# Mutating a minibinder against an SRPBCC family protein, one variant at a time

The target is an SRPBCC family protein from Nevskiaceae.

Target sequence: MSRYEVSFDEVFPAPRSKIFKFFGTHKKVGLIFGGQFDRIKDGEDATNPDGLGSVRRIKLPLPGPSFEETIITFQPETLIEYTVTRGSPITNHLGHIEFSDAANGGTRVKYTIGFEPRIPCTGLVIKGILAAGFKIGIPRVMKNLD

Starting binder sequence: DDDFFDVDFDFDDTEDIKKLIRLIRRAIRDLRYYLRHGDSELSEEIKQFIDFLEAALDIFEEEYEELKEDDQ

Predicted complex (target, then binder):
Amino acid sequence: MSRYEVSFDEVFPAPRSKIFKFFGTHKKVGLIFGGQFDRIKDGEDATNPDGLGSVRRIKLPLPGPSFEETIITFQPETLIEYTVTRGSPITNHLGHIEFSDAANGGTRVKYTIGFEPRIPCTGLVIKGILAAGFKIGIPRVMKNLD
Amino acid sequence: DDDFFDVDFDFDDTEDIKKLIRLIRRAIRDLRYYLRHGDSELSEEIKQFIDFLEAALDIFEEEYEELKEDDQ
């Protein structure tokens, strides 16, 4: 049994409120990964349907079934956590996104994904693909801050 | 193995994408071997994951060729 973890730690040139709203909006996060992220269950707070308890269905532009992730922690401008709640080749999954102030009004984002593979010998390749997704996604966040 | 874990991917660097391509190719080979010789309980899941990896490989090989051209 092996647990894998991948993370990035980046500074974005925008206030925490703007950066947090980007990562806290399912459709915006989908732009980063090139996939279709659709809310299929509203969050508990009627004024923020993408917040705590909301569920998103994810269809990547790659072969394979869609899967679902649920927002399990939602602390405005500070922390978002989510986990796979249906589908996926991984188990014991946690997405963890921390937001803090950085120099010149920027925002530091520490984004960690932990998981255990369901298929033997796939942990490293899944980690590698997730790391690549982060690297491709960072410039897309930068372009979409406006 | 641990070196791969500690490296931030920078796709302005052709060496990092080459490492990922090699990792994906190795994973496909190992999974195909597992299908032929291993536990059949995961066969459909493994086949689906191989299809995913092959599609991902095509994307990253195309990205590698684009980065290599930019280095010229």

Both the structures and the binding outcomes below are computed from models of the target and binder together; nothing here was measured.

## 1. F5P/A27S

In terms of binding the target, F5P/A27S presumably makes the binder superior to the parent sequence, here the starting design. Position 5 is in the binder's N-terminal loop, where F5 rests against L124 and K127 on a target helix. P5 keeps only a light touch on L124, so the gain doesn't come from added contact there. On the binder's first helix, A27 sits against the target's V125, and S27 does the same; serine is only slightly larger than alanine, so it probably still fits. The contacts don't explain the improvement, and the two mutations can't be separated. Both carry forward into the new parent sequence.

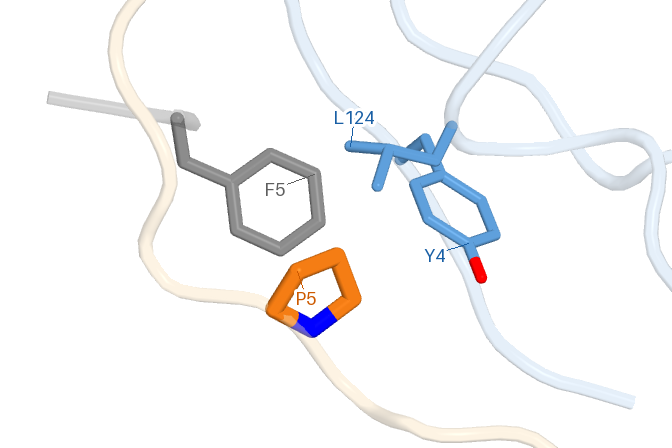
Close-up of F5P, with the old side chain in gray, the new one in orange and the target's Y4 and L124 in blue. Throughout, dashed lines are the polar contacts of just the one model drawn; the text follows the consensus of the predictions, so the two can differ.

## 2. L53K/I59V/F60L

In this binder, L53K/I59V/F60L is predicted to reduce binding, and by a wide margin. All three positions are on the binder's second helix. In the parent sequence, L53 lies against the target's V125, I59 brushes L62 and F60 covers A132. The variant's model doesn't settle into a trustworthy pose, so its new contacts can't be read. L53K is a plausible culprit, since it puts a positive charge where a greasy side chain met a valine, but the other two mutations came along with it. The parent sequence stays as it was.

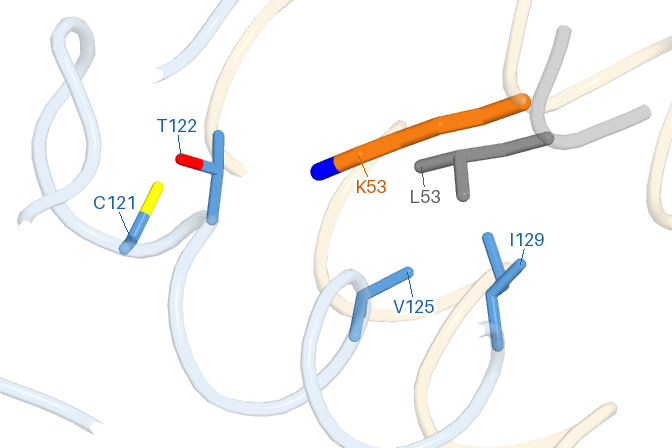
Close-up of L53K, with the target's C121, T122, V125 and I129.

## 3. D2L/D8E/D30E

If the binder undergoes D2L/D8E/D30E, its complex with the target is predicted to form about as readily. D2 and D8 are in the N-terminal loop and have no lasting contact with the target, before or after. D30, on the first helix, also starts without a partner, and E30 just grazes the target's C121. Nearby, the binder's Y34 now rests against P120. These are small changes at the edge of the interface, which probably explains the flat result. None of them is kept.

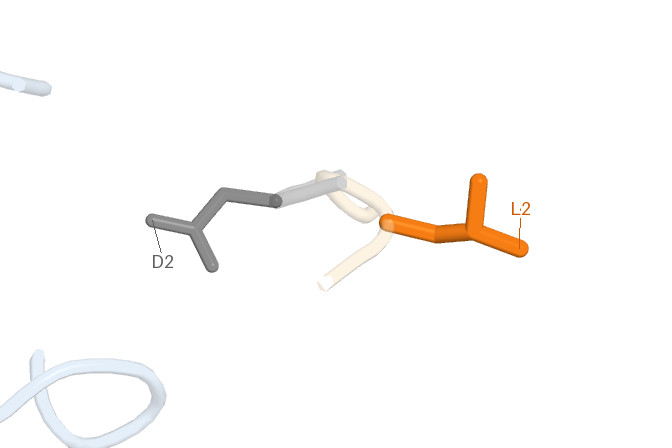
Close-up of D2L, where no target residue is close enough to be drawn.

## 4. V7I/D8E/L20F

Against the target, V7I/D8E/L20F makes for an essentially unchanged binder, by prediction. Yet the contacts do grow. L20, on the first helix, meets only G128 of the target, while the larger F20 reaches V125, G128 and I129. In the loop, V7 merely grazes K127, whereas I7 sits against L124 and its backbone hydrogen-bonds to K127. E8 has no lasting partner, just like D8. The added contacts don't translate into a better ranking, and the contacts themselves don't say why. The parent sequence is still the F5P/A27S variant.

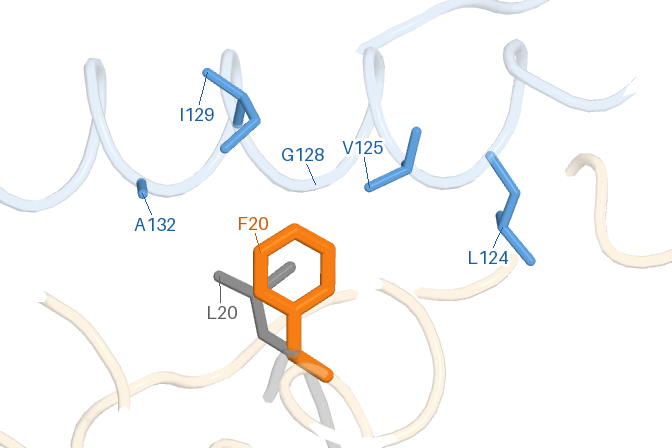
Close-up of L20F, with the target's L124, V125, G128, I129 and A132.

## 5. P5Y/E45Q/A56T

The P5Y/E45Q/A56T variant of this binder is predicted to bind the target less tightly than the parent sequence. Y5 touches L124 as lightly as P5 did. On the second helix, T56 lies against the target's I129, where A56 only skimmed L62 and I129. The clear loss is at position 45: E45 forms a salt bridge with the target's R118, and Q45 leans on I119 instead. Glutamine is close to glutamate in size but has no charge, so losing that ion pair is a reasonable explanation, though not an isolated one. The variant is dropped.

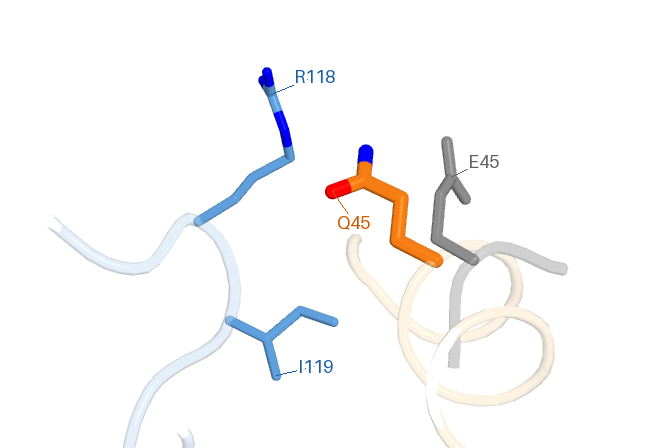
Close-up of E45Q, with the target's R118 and I119.

## 6. D12E/S27M/A55K

In terms of binding the target, D12E/S27M/A55K presumably makes the binder far inferior to the parent sequence. There, D12 in the loop forms a salt bridge with the target's K135, S27 sits against V125, and A55 on the second helix meets P63. The variant gives no pose reliable enough to show what replaces these contacts. D12E keeps the negative charge, so the more suspect mutations are the two that put long side chains where small ones sat. Which of them matters more can't be told. The parent sequence is unchanged.

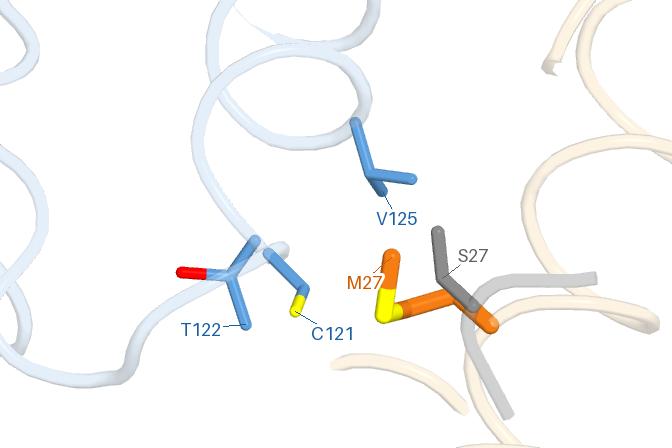
Close-up of S27M, with the target's C121, T122 and V125.

## 7. F49Y/D51S

In this binder, F49Y/D51S is predicted to reduce binding sharply. F49, on the second helix, touches five target residues: P89, I119, T122, V125 and I126. Y49 keeps all of them except V125. D51 only grazes P63, and S51 does likewise. Tyrosine is phenylalanine plus a polar hydroxyl, which may be unwelcome among these mostly hydrophobic neighbors. That makes F49Y the likelier cause, but losing one contact seems small next to so large a predicted drop. Neither mutation is kept.

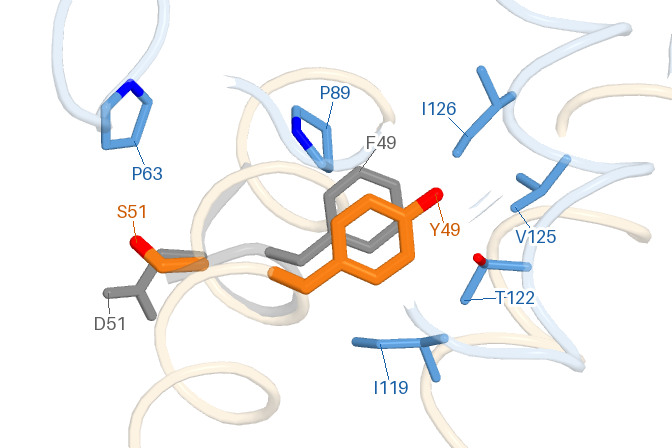
Close-up of F49Y/D51S, with the target's P63, P89, I119, T122, V125 and I126.

## 8. I24V/S27F/F52I

If the binder undergoes I24V/S27F/F52I, its complex with the target is predicted to form far less readily. In the parent sequence, I24 and S27 both lie against the target's V125, and F52 on the second helix covers L62 and I129. The model of the variant is too uncertain for its contacts to be trusted. All three mutations change side-chain size where the binder meets hydrophobic residues: position 27 becomes much bulkier, while 24 and 52 shrink. A poorer fit is a fair inference, but no single mutation can be blamed. The parent sequence stands.

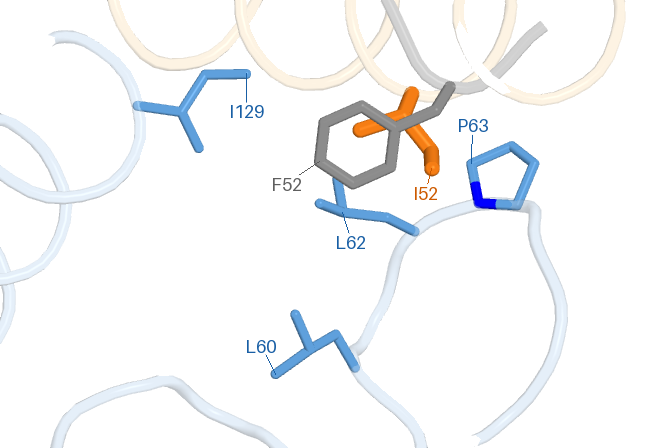
Close-up of F52I, with the target's L60, L62, P63 and I129.

## 9. D3N/D71E

Against the target, D3N/D71E makes for an unchanged binder, as far as the prediction can tell. D3 is in the N-terminal loop and D71 near the far end of the chain. Neither has a lasting contact with the target, and neither do N3 and E71. D3N removes a negative charge and D71E keeps one, but with no partner at either site there is little for the change to affect. The parent sequence carries on without them.

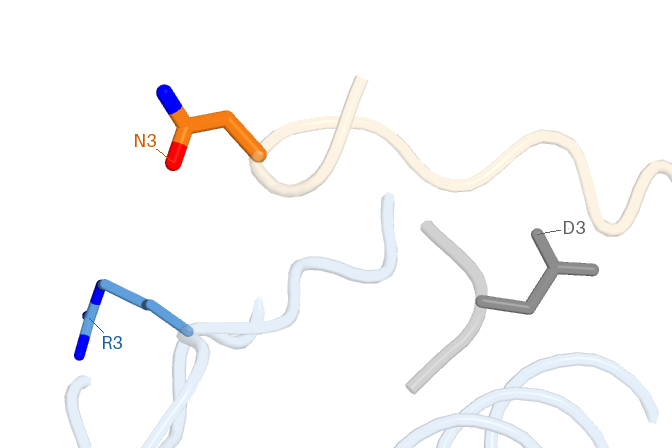
Close-up of D3N, with the target's R3.

## 10. F4D/D8E/L20F

The F4D/D8E/L20F variant of this binder is predicted to bind the target far more tightly than the parent sequence. F4 had no lasting partner, so replacing it gives up no contact, and D4 lightly touches L124. E8 now grazes K127. F20 again spans V125, G128 and I129. The rest of the loop shifts too: D3 meets L124, the backbone of P5 hydrogen-bonds to K127, and F9 trades G128 for L124. F49 loses I119.

D8E and L20F also appeared in variant 4, alongside V7I, without a gain. That points toward F4D, perhaps in combination with the others, but doesn't prove it. All three mutations join the parent sequence.

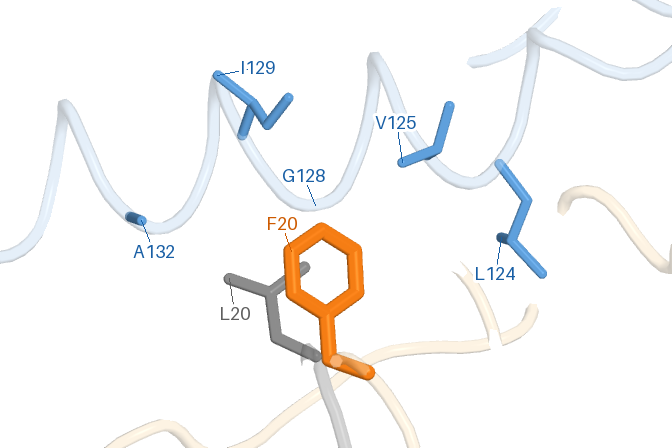
Close-up of L20F, with the target's L124, V125, G128, I129 and A132.

## 11. F20Y/Y34W

In terms of binding the target, F20Y/Y34W presumably makes the binder far inferior to the new parent sequence. Both positions are on the first helix. F20 covers V125, G128 and I129, and Y34 rests against P120. With the mutations in place, the modeled complex is no longer dependable, so there are no new contacts to compare. F20Y adds a polar hydroxyl at a largely hydrophobic spot, and Y34W adds bulk; either could be responsible. Both are discarded.

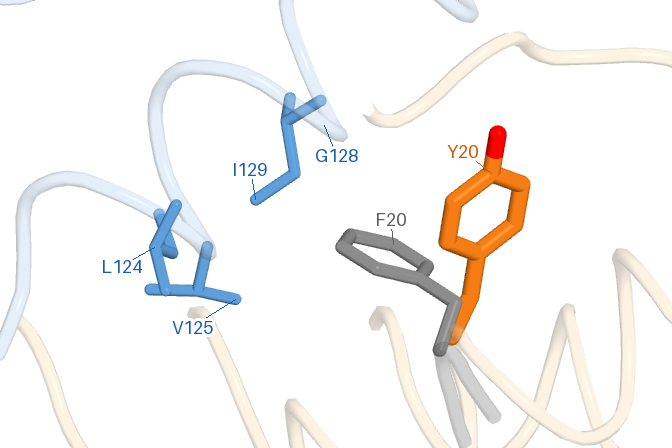
Close-up of F20Y, with the target's L124, V125, G128 and I129.

## 12. V7I/D70A

In this binder, V7I/D70A is not predicted to alter binding. V7 already sits against L124, with its backbone hydrogen-bonded to K127, and I7 does exactly the same. Valine and isoleucine are both hydrophobic and close in size, so the swap is probably a mild one. D70, near the end of the chain, has no lasting target contact, and A70 has none either. The parent sequence stays put.

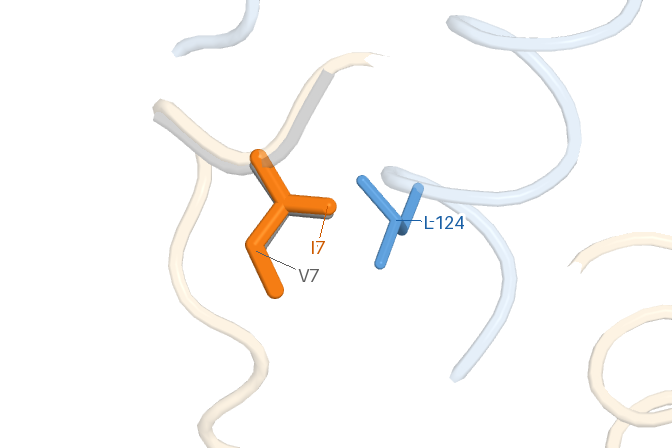
Close-up of V7I, with the target's L124.

## 13. F9E/R26K

If the binder undergoes F9E/R26K, its complex with the target is predicted to form far less readily. F9, in the loop, lies against the target's L124, and E9 finds no lasting partner. R26 on the first helix only grazed C121, and K26 loses even that. The neighborhood suffers as well: D3 lets go of L124, and P5 loses both its contact with Y4 and its backbone hydrogen bond to K127. Swapping a hydrophobic ring for a charged side chain beside a leucine is the likelier cause, since R26K keeps its charge. The variant is not adopted.

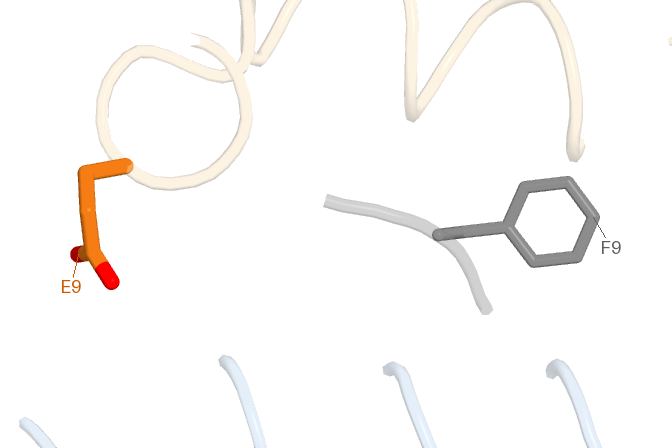
Close-up of F9E, where no target residue is close enough to be drawn.

## 14. L23V/E45D/D58P

Against the target, L23V/E45D/D58P makes for a binder predicted to be no better or worse. L23 on the first helix touches L124 and V125, and the smaller V23 still reaches both. D45 keeps the salt bridge to R118, as expected of a side chain with the same charge. D58 has no lasting target contact, and P58 has none either. F9 also picks up G128, and F60 picks up I129, without a visible benefit. The parent sequence remains the same.

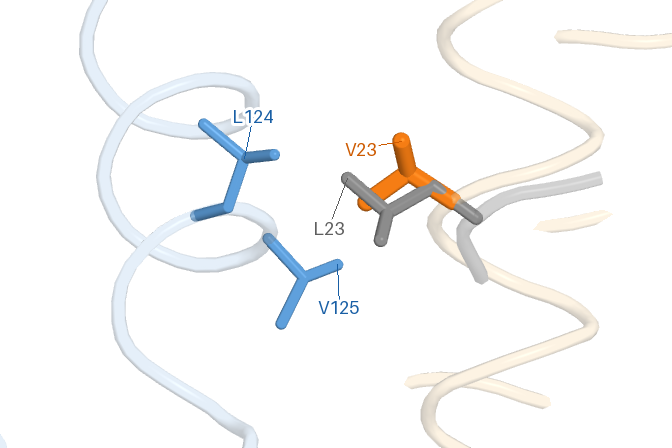
Close-up of L23V, with the target's L124 and V125.

## 15. D30E/E45D/D51V

The D30E/E45D/D51V variant of this binder is predicted to bind the target about as tightly as the parent sequence. E30 meets C121 just as D30 does, and D45 again holds the salt bridge to R118. V51 rests properly against P63, which D51 only skimmed, and F49 regains I119. The charge is preserved at 30 and 45, which fits the flat result, and the extra hydrophobic contact at 51 brings no predicted gain. These mutations aren't carried forward.

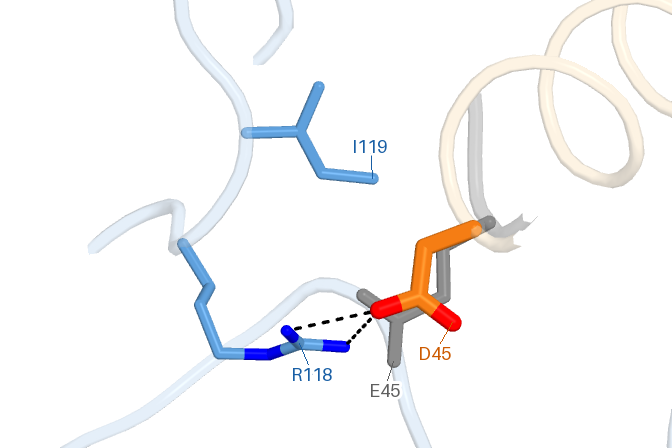
Close-up of E45D, with the target's R118 and I119.

## 16. D3V/L42W

In terms of binding the target, D3V/L42W presumably makes the binder inferior to the parent sequence. V3 keeps the loop's contact with L124. On the second helix, L42 only skims R118, while W42 lies firmly against it. At the same time, E45 loses its salt bridge to that same arginine. The much larger tryptophan may be interfering with the ion pair, though D3V could contribute too. The parent sequence is retained.

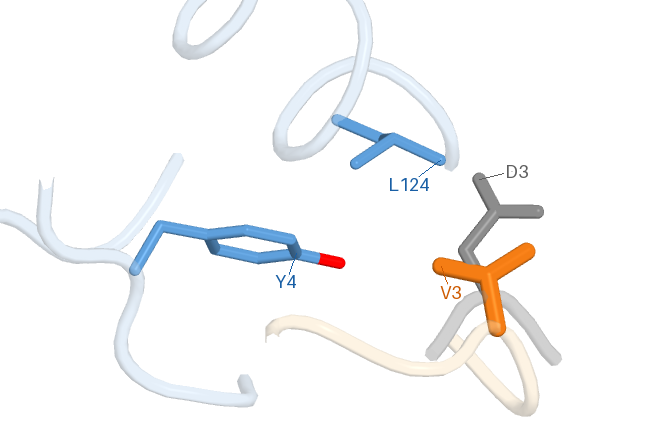
Close-up of D3V, with the target's Y4 and L124.

## The best design

The best predicted binder is the F4D/D8E/L20F variant, which also carries F5P/A27S from the first round. It is predicted to be far better than the starting design.

Final binder sequence: DDDDPDVEFDFDDTEDIKKFIRLIRRSIRDLRYYLRHGDSELSEEIKQFIDFLEAALDIFEEEYEELKEDDQ

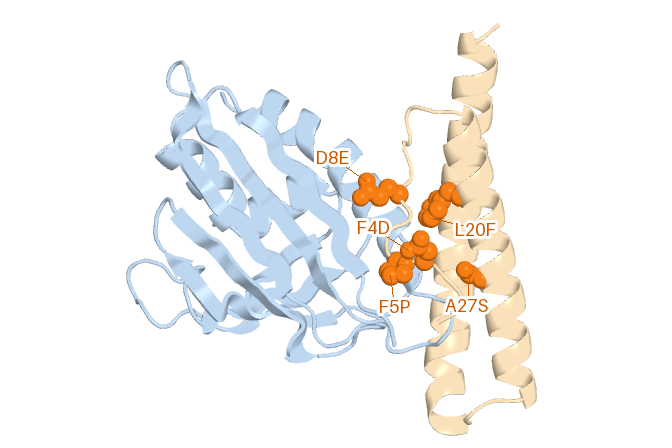
The whole final complex, with the target in pale blue, the binder in pale orange and the side chains that differ from the start as orange spheres.

## What this target wants from a binder

The predictions favor a hydrophobic core facing the target helix that runs from L124 to K135. Position 20 suits phenylalanine, which covers V125, G128 and I129; tyrosine there appeared only in a failed pair. Position 49 also favors phenylalanine over tyrosine, and position 9 favors an aromatic ring over a negative charge. Positions 24, 52 and 53 look best left hydrophobic at their present size, though their mutations were only tried in groups. Position 23 is more forgiving, since valine does as well as leucine.

Position 27 appears to want a small side chain: serine is accepted, while methionine and phenylalanine both came with large predicted losses, each time in company.

Position 45 wants a negative charge for R118. Aspartate and glutamate both serve, and the two variants that lost this salt bridge were both predicted to be worse. D12 pairs with K135 in a similar way, but its one mutation doesn't settle how much it matters.

In the N-terminal loop, the predictions favor dropping the unpartnered phenylalanine at position 4, with the caveat that F4D was never tested alone. Changes at sites with little or no target contact, such as 2, 70 and 71, seem to matter little. The main things to avoid are charge or added polarity in the hydrophobic core, and bulk at position 27 or beside the R118 salt bridge.